# Mutating a minibinder against a Nocardia hydrolase

The surface this binder covers is an exposed strand of the target, flanked by polar loops and a largely nonpolar helix face. The target is an AB hydrolase-1 domain-containing protein from Nocardia, and its partner is a 65-residue minibinder. All structures and binding changes here were computed by a model, not measured.

Target sequence: MVVLGHSLFMDQEMFAPQVRALTPDYRLIAIDSRGHGPSEDPGTPFSYWDLARDAWAVVDALGLEHVVVGGVAHGGFTALRMALLAHSRVDGLIVIGSTAAAMPARRKVGYREVFDAWTGDVPLAPTVKMVSSLMIGAGAEDQKPWRDKWLASDRVRARLAGECLVNRDSVLELLGDIECPALVIRGMADQANDAGEMDEMARALGRPTEVHTIAGASLTPNLTHPDEVNPLLRSFLDGLH

Starting binder sequence: GPEEVIAIVEGPDVVRLYAHMREGFHISVVLYNERIFAENLKRHVTLDAQGRYRVPAREKARLRR

Folding the sequences together gives this model.
Amino acid sequence: MVVLGHSLFMDQEMFAPQVRALTPDYRLIAIDSRGHGPSEDPGTPFSYWDLARDAWAVVDALGLEHVVVGGVAHGGFTALRMALLAHSRVDGLIVIGSTAAAMPARRKVGYREVFDAWTGDVPLAPTVKMVSSLMIGAGAEDQKPWRDKWLASDRVRARLAGECLVNRDSVLELLGDIECPALVIRGMADQANDAGEMDEMARALGRPTEVHTIAGASLTPNLTHPDEVNPLLRSFLDGLH
Amino acid sequence: GPEEVIAIVEGPDVVRLYAHMREGFHISVVLYNERIFAENLKRHVTLDAQGRYRVPAREKARLRR
Repeated sequence: MVVLGHSLFMDQEMFAPQVRALTPDYRLIAIDSRGHGPSEDPGTPFSYWDLARDAWAVVDALGLEHVVVGGVAHGGFTALRMALLAHSRVDGLIVIGSTAAAMPARRKVGYREVFDAWTGDVPLAPTVKMVSSLMIGAGAEDQKPWRDKWLASDRVRARLAGECLVNRDSVLELLGDIECPALVIRGMADQANDAGEMDEMARALGRPTEVHTIAGASLTPNLTHPDEVNPLLRSFLDGLH
Repeated sequence: GPEEVIAIVEGPDVVRLYAHMREGFHISVVLYNERIFAENLKRHVTLDAQGRYRVPAREKARLRR
């Protein structure tokens, strides 16, 4: 019933705190995005619209007519487009650390440098350490499983997802079509997603809402601050019925 | 929709799917709290003439349990 998309570089396992907290009462569908976890990519460029169509193809194959859609960062850009593609089928929208905007030009150079370092010939460990600190933050225990996965990964697999992120389109002008209830969550220390852009997204939804800010959290508050995020998710999901 | 879906039961109510997309790549998805679907798979985990349960090569050993 609840479809979840993960942040870039990660995989469906980032939702382990949500699985533990919600599965007695809710069904969760956790998707590994193109080029992440066991999922492949087609070897050609794709957009968040293509990722949203992937997710709908899975939902349709399961015979599900109505779902809640949600995601973190990369997965949040996907969830927005799932709702835009089929707004009458989306009973609720959950966006954690994402915006409706295209990537600002001033950020593109830095993001391309990160993906060039990740997918190139330079030693990966310094880049992994920087990315884990920015995306996850908190203590080493939260970061270590992800750094271990990344250091063992096939580095080139991140290239097309990185291009998807950098080249994404704005959907801000389309958000009025999304009239389902929405929950929007931001980590206070999130340096990837502008607080003002998230406020603008929340106001532009067909059913406007407010942004819930998680003190001390970076890009992945659902992973690092589950005691604060999980009650918000439960209250939202319980309120849809 | 996907050209083919292959399912692996990973626990009493946990199912992993490999959805083979028409573009020639697969997407992995995990279903949590899916006891009814997992139980239905156990009854119908056989050949798919057109709905076959095809195993990706790297997962064949895991489906044998």

In the starting complex, the binder's third strand ran alongside target residues L28 to D32, joined to them by backbone hydrogen bonds. Each variant below added one mutation to the working design, meaning the best design up to that point, and was compared with it.

## P2→V

Per the model, P2→V probably boosted affinity for the target. Proline, in a loop at the binder's N-terminus, had rested against target helix residues A57 and A61. Valine kept both partners, while binder L17 and F37 lost touch with target L62. The contacts do not explain the gain, though a branched nonpolar side chain may fit this alanine patch better. V2 entered the working design.

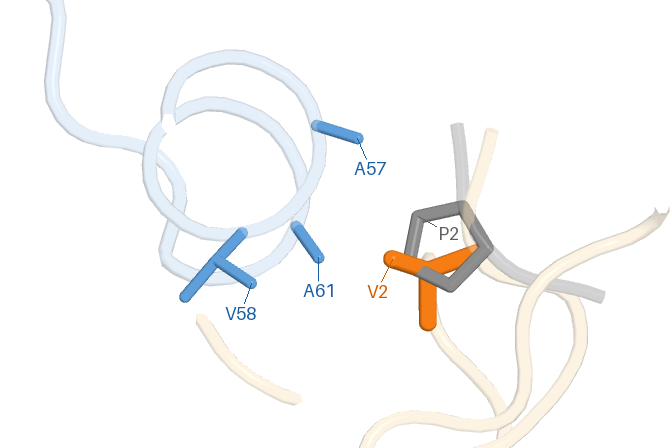
P2→V near target A57, V58 and A61, with the old side chain gray, the new one orange and target residues blue. Here and below, any dashes link polar atoms that lie close in one sampled model; only those that persist from model to model count as bonds in the text.

## M21→F

Judged against the working design, the M21→F variant's predicted hold was neither firmer nor looser. Methionine on the binder's second strand had touched target D54, and phenylalanine reached A57 as well. Covering more of the helix brought no evident benefit, so M21 stayed.

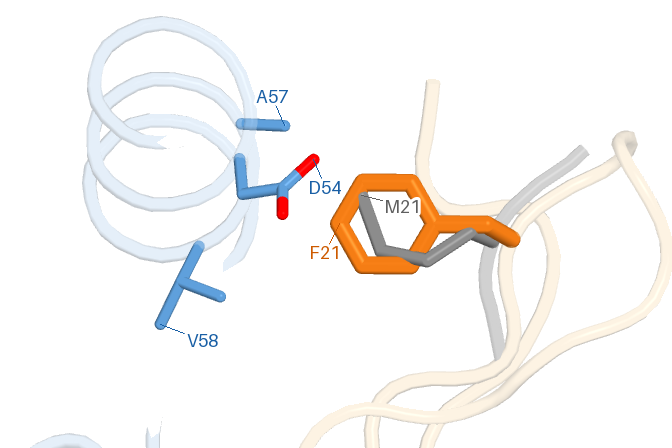
M21→F beside target D54, A57 and V58.

## R64→V

Within the binder, the R64→V change left computed affinity about the same. Arginine on the second helix had leaned on target L62 and hydrogen-bonded to its backbone, but also sat near the positive charge of target R27. Valine only grazed those residues. Relief from repulsion may have offset the lost bond. R64 was retained.

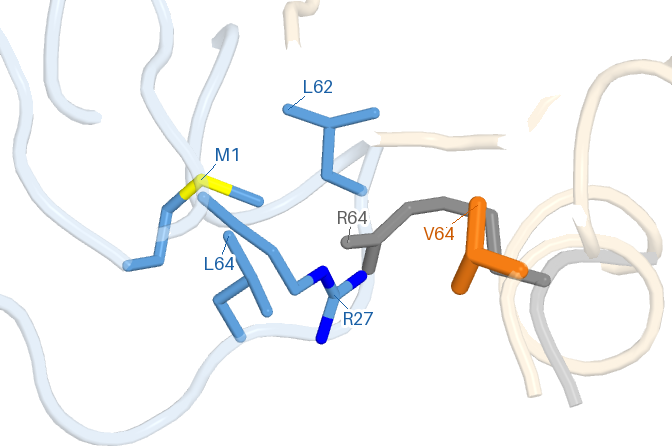
R64→V with target M1, R27, L62 and L64.

## V30→S

Against the target, V30→S made for an essentially unchanged binder in the model. Like valine, serine on the third strand touched target Q12 and paired with the backbone of A30. Its hydroxyl added a hydrogen bond to Q12, but such bonds often do little more than replace those made with water. V30 stayed.

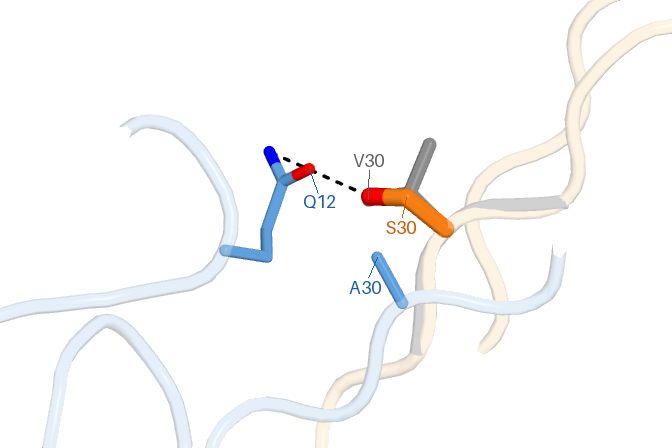
V30→S next to target Q12 and A30.

## H26→S

On this prediction, H26→S would make binding little different. Histidine on the third strand had used its side chain to hydrogen-bond with target E40 and the backbone of P38. Serine gave up those bonds but kept the ones from its own backbone to E40, suggesting that the main chain mattered more here. The mutation was set aside.

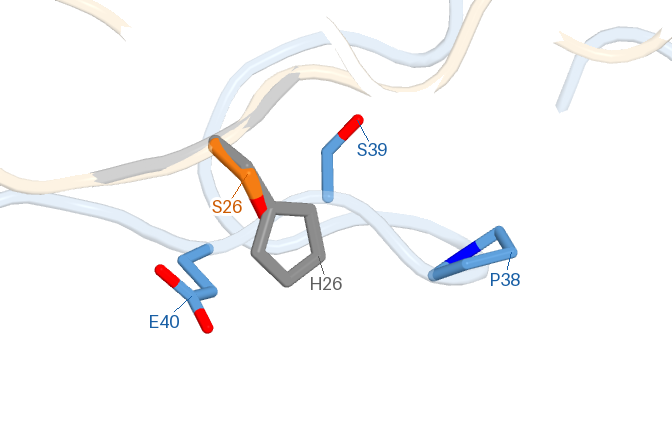
H26→S alongside target P38, S39 and E40.

## L31→Y

The computed change in binding for L31→Y was a decrease. Leucine on the third strand had nestled against the hydrophobic target residues I29 and L62. Tyrosine met both and also reached target M1, but a rigid ring with a polar tip may fit this spot poorly. The working design kept L31.

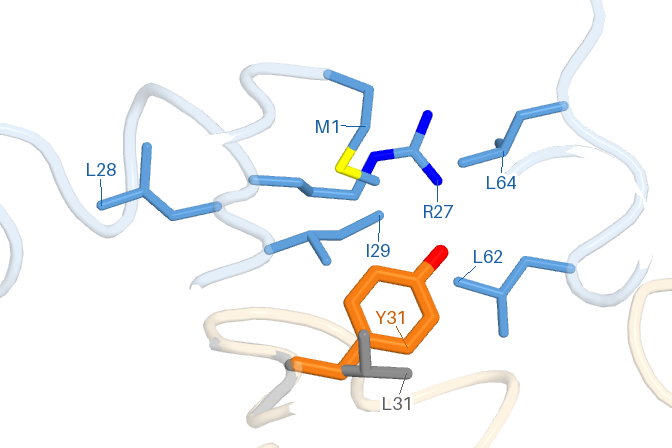
L31→Y among target M1, R27, L28, I29, L62 and L64.

## S28→T

The model suggested that S28→T probably did not alter affinity. Threonine preserved this third-strand position's backbone bonds to target D32 and S39 but lost serine's side-chain hydrogen bond to D32. Next door, binder I27 traded contact with target R34 for S39 and V58. The lost bond was apparently dispensable or compensated, and S28 remained.

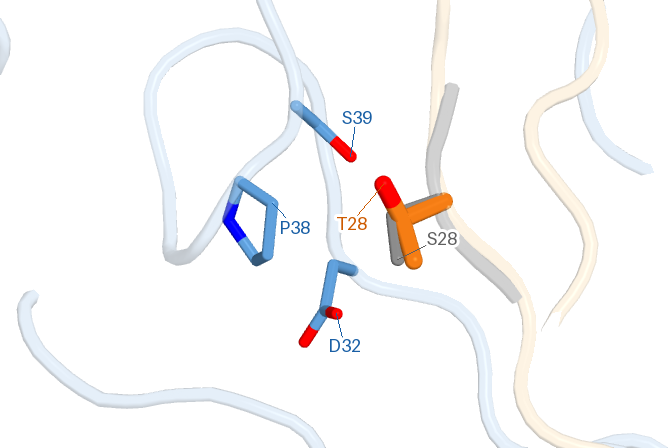
S28→T with target D32, P38 and S39.

## L31→D

Compared with the working design, the L31→D variant had a looser predicted hold. Aspartate formed a salt bridge with target R27 but gave up leucine's contacts with I29 and L62, and binder N33 lost its bond to the backbone of target Y26. An ion pair was probably poor compensation for uncovering a hydrophobic patch. The mutation was dropped.

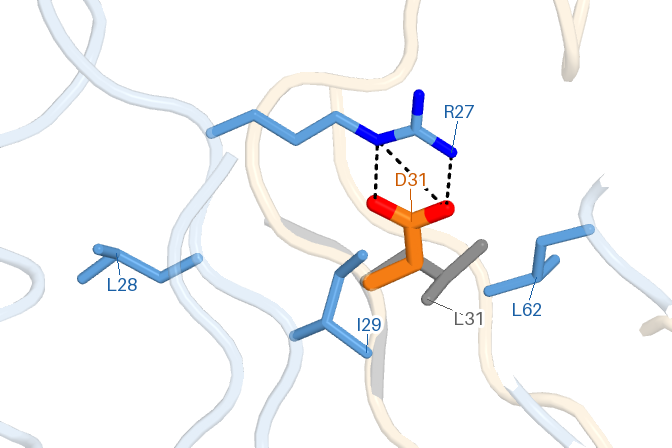
L31→D near target R27, L28, I29 and L62.

## E34→R

The E34→R change decreased the binder's modelled affinity. Glutamate, in the loop after the third strand, had made a salt bridge with target R27, whereas arginine found no lasting partner. Binder N33 also lost its bond to the backbone of target Y26. Reversing the charge likely removed a useful attraction, and E34 was kept.

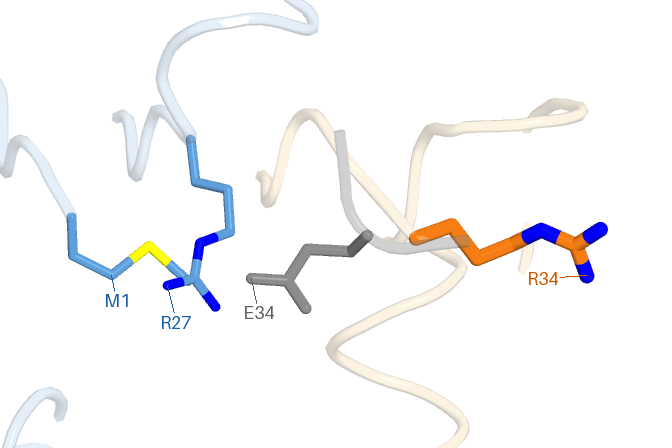
E34→R beside target M1 and R27.

## N33→F

N33→F made for a worse predicted binder against this target. Asparagine, in the same binder loop, had touched target T23 and R27 and hydrogen-bonded to the backbone of Y26. Phenylalanine lay against T23 and P24, with no polar group to supply that bond. This spot appears to prefer a small hydrogen-bonding side chain, and N33 stayed.

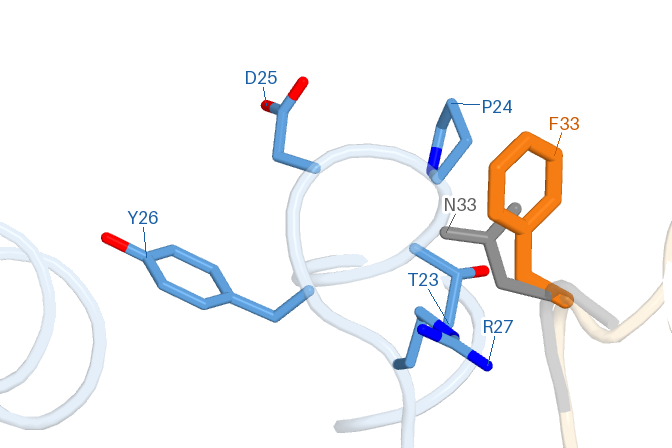
N33→F with target T23, P24, D25, Y26 and R27.

## L31→F

By this calculation, L31→F would make binding weaker. Phenylalanine touched target I29 and L62 just as leucine had, so the contacts alone do not explain the loss. Taken with the tyrosine variant, it suggests that aromatic bulk or shape was unfavorable even without a hydroxyl. Leucine was retained.

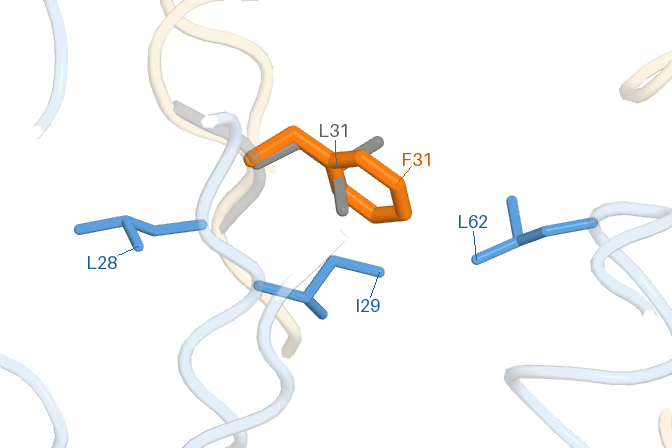
L31→F next to target L28, I29 and L62.

## L47→P

For L47→P, the predicted change in binding was an increase. Neither leucine nor proline at this binder loop position made persistent contact with the target, so the interface offers no explanation. Proline restricts the backbone and may have steadied the loop, though that is conjecture. P47 joined V2 in the working design.

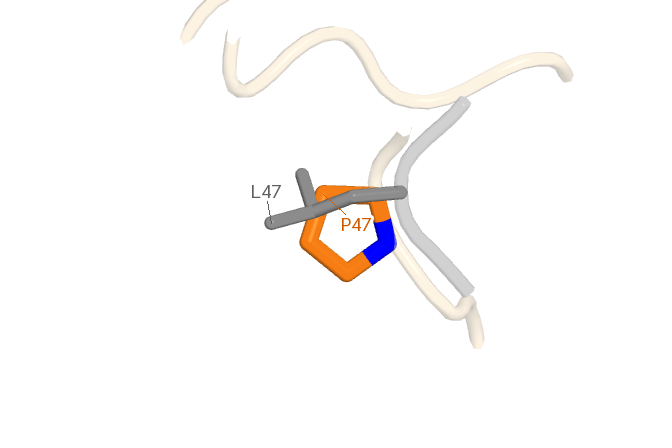
L47→P, with no target residue close enough to be drawn.

## K60→V

According to the model, K60→V probably raised affinity. Lysine on the binder's second helix had touched target A61, and valine reached both A61 and L62. A compact hydrophobic group plausibly suits this helix face better than a long charged one. Elsewhere, binder N33 shifted a hydrogen bond from the backbone of target T23 to that of P24. V60 was carried forward with V2 and P47.

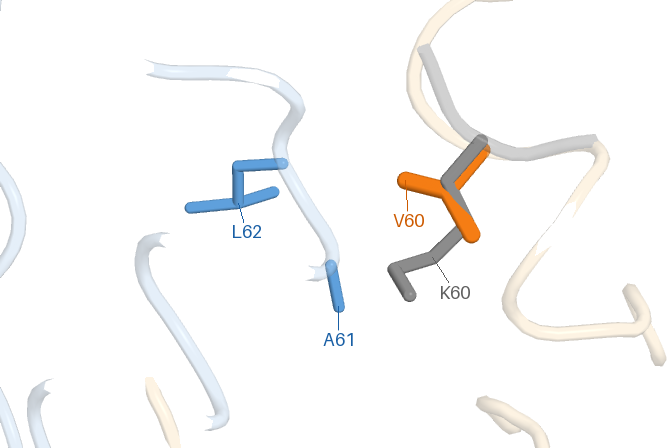
K60→V beside target A61 and L62.

## L31→V

Set against the updated working design, the L31→V variant was predicted to hold about as firmly. Valine maintained leucine's contacts with target I29 and L62. Since the aromatic residues and aspartate had fared worse, the position seems to favor a modest aliphatic side chain, with some latitude in length. L31 stayed.

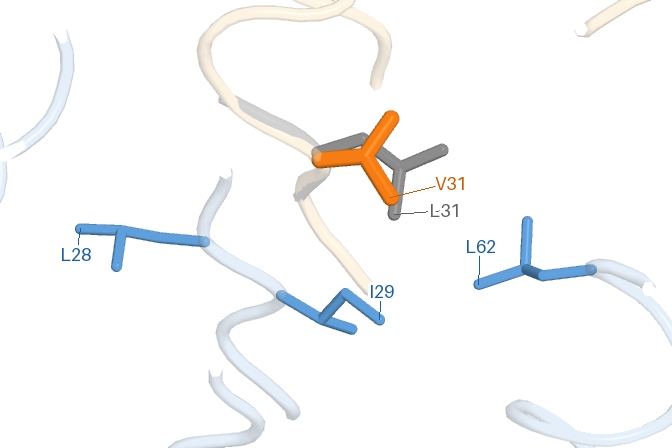
L31→V near target L28, I29 and L62.

## S28→L

Within the binder, S28→L did not appreciably alter expected affinity. Leucine kept the backbone bonds and still lay against target D32 and P38. However, D32 lost both its hydrogen bond from the serine side chain and its salt bridge with binder R16. Those polar links may have contributed little on balance. The mutation was not adopted.

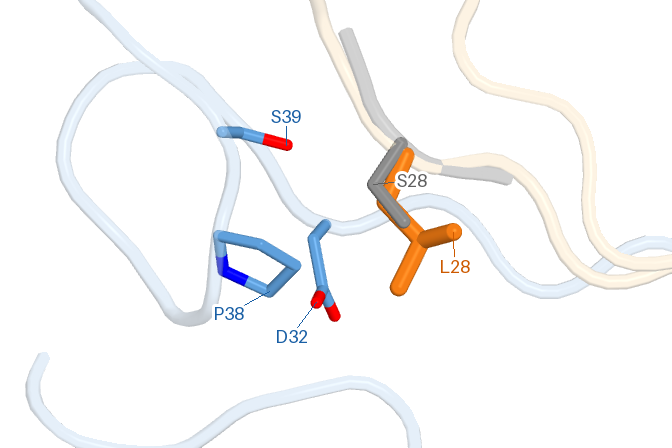
S28→L alongside target D32, P38 and S39.

## S28→N

Against the target, S28→N gave a binder of about the same computed strength. Asparagine reproduced serine's contacts, including the side-chain bond to target D32. Binder R16 lost its salt bridge to D32, and binder F25 lost contact with target E40 and D41. As with threonine and leucine, the backbone bonds survived, which may explain the tolerance. S28 remained.

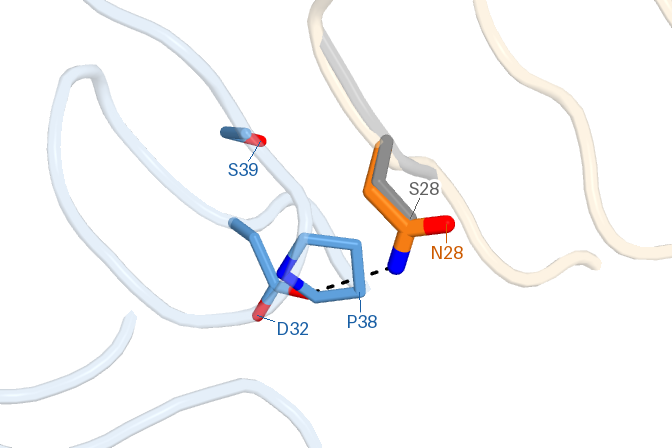
S28→N next to target D32, P38 and S39.

## F25→R

On this prediction, F25→R would leave binding much as it was. Phenylalanine on the third strand had spread across target R34, E40, D41 and P42. Arginine still touched E40 and P42 and gained a salt bridge with target D54, but brought its charge close to target R34. Attraction and repulsion may have cancelled, and F25 was kept.

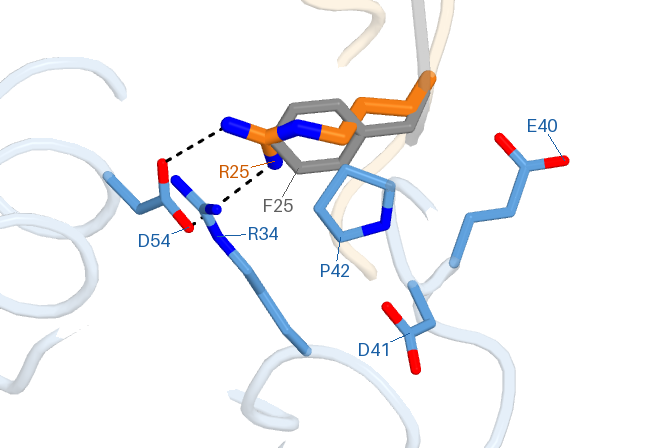
F25→R among target R34, E40, D41, P42 and D54.

## The final design: P2→V, L47→P and K60→V

The best design overall combined P2→V, L47→P and K60→V. It was predicted to bind far better than the starting design, and its interface was modelled with confidence.

Final binder sequence: GVEEVIAIVEGPDVVRLYAHMREGFHISVVLYNERIFAENLKRHVTPDAQGRYRVPAREVARLRR

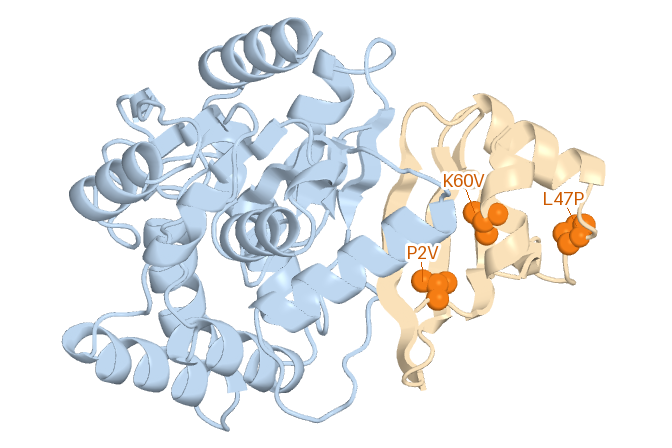
The whole final complex, with the target pale blue, the binder pale orange and the side chains that differ from the start shown as orange spheres.

## What this target wants from a binder

The predictions favor a binder strand, here spanning positions 25 to 32, whose backbone pairs with target L28, A30, D32 and E40. Side chains at binder positions 25, 26, 28 and 30 tolerated the replacements tried, perhaps because that pairing does much of the work. Adding a hydrogen bond or salt bridge at these positions brought no predicted gain.

The far end of the strand and the following loop were more selective. The model favors leucine or valine at binder position 31, against target I29 and L62. It also favors asparagine at position 33, where it can bond to the target backbone, and glutamate at position 34, facing target R27. The substitutions to avoid are an aromatic ring or aspartate at 31, phenylalanine at 33 and a charge reversal at 34.

Over the target helix face formed by A57, V58, A61 and L62, the predictions favor compact hydrophobic side chains, supplied by valines at binder positions 2 and 60. Away from the interface, they prefer proline to leucine at binder position 47, for reasons the contacts do not reveal.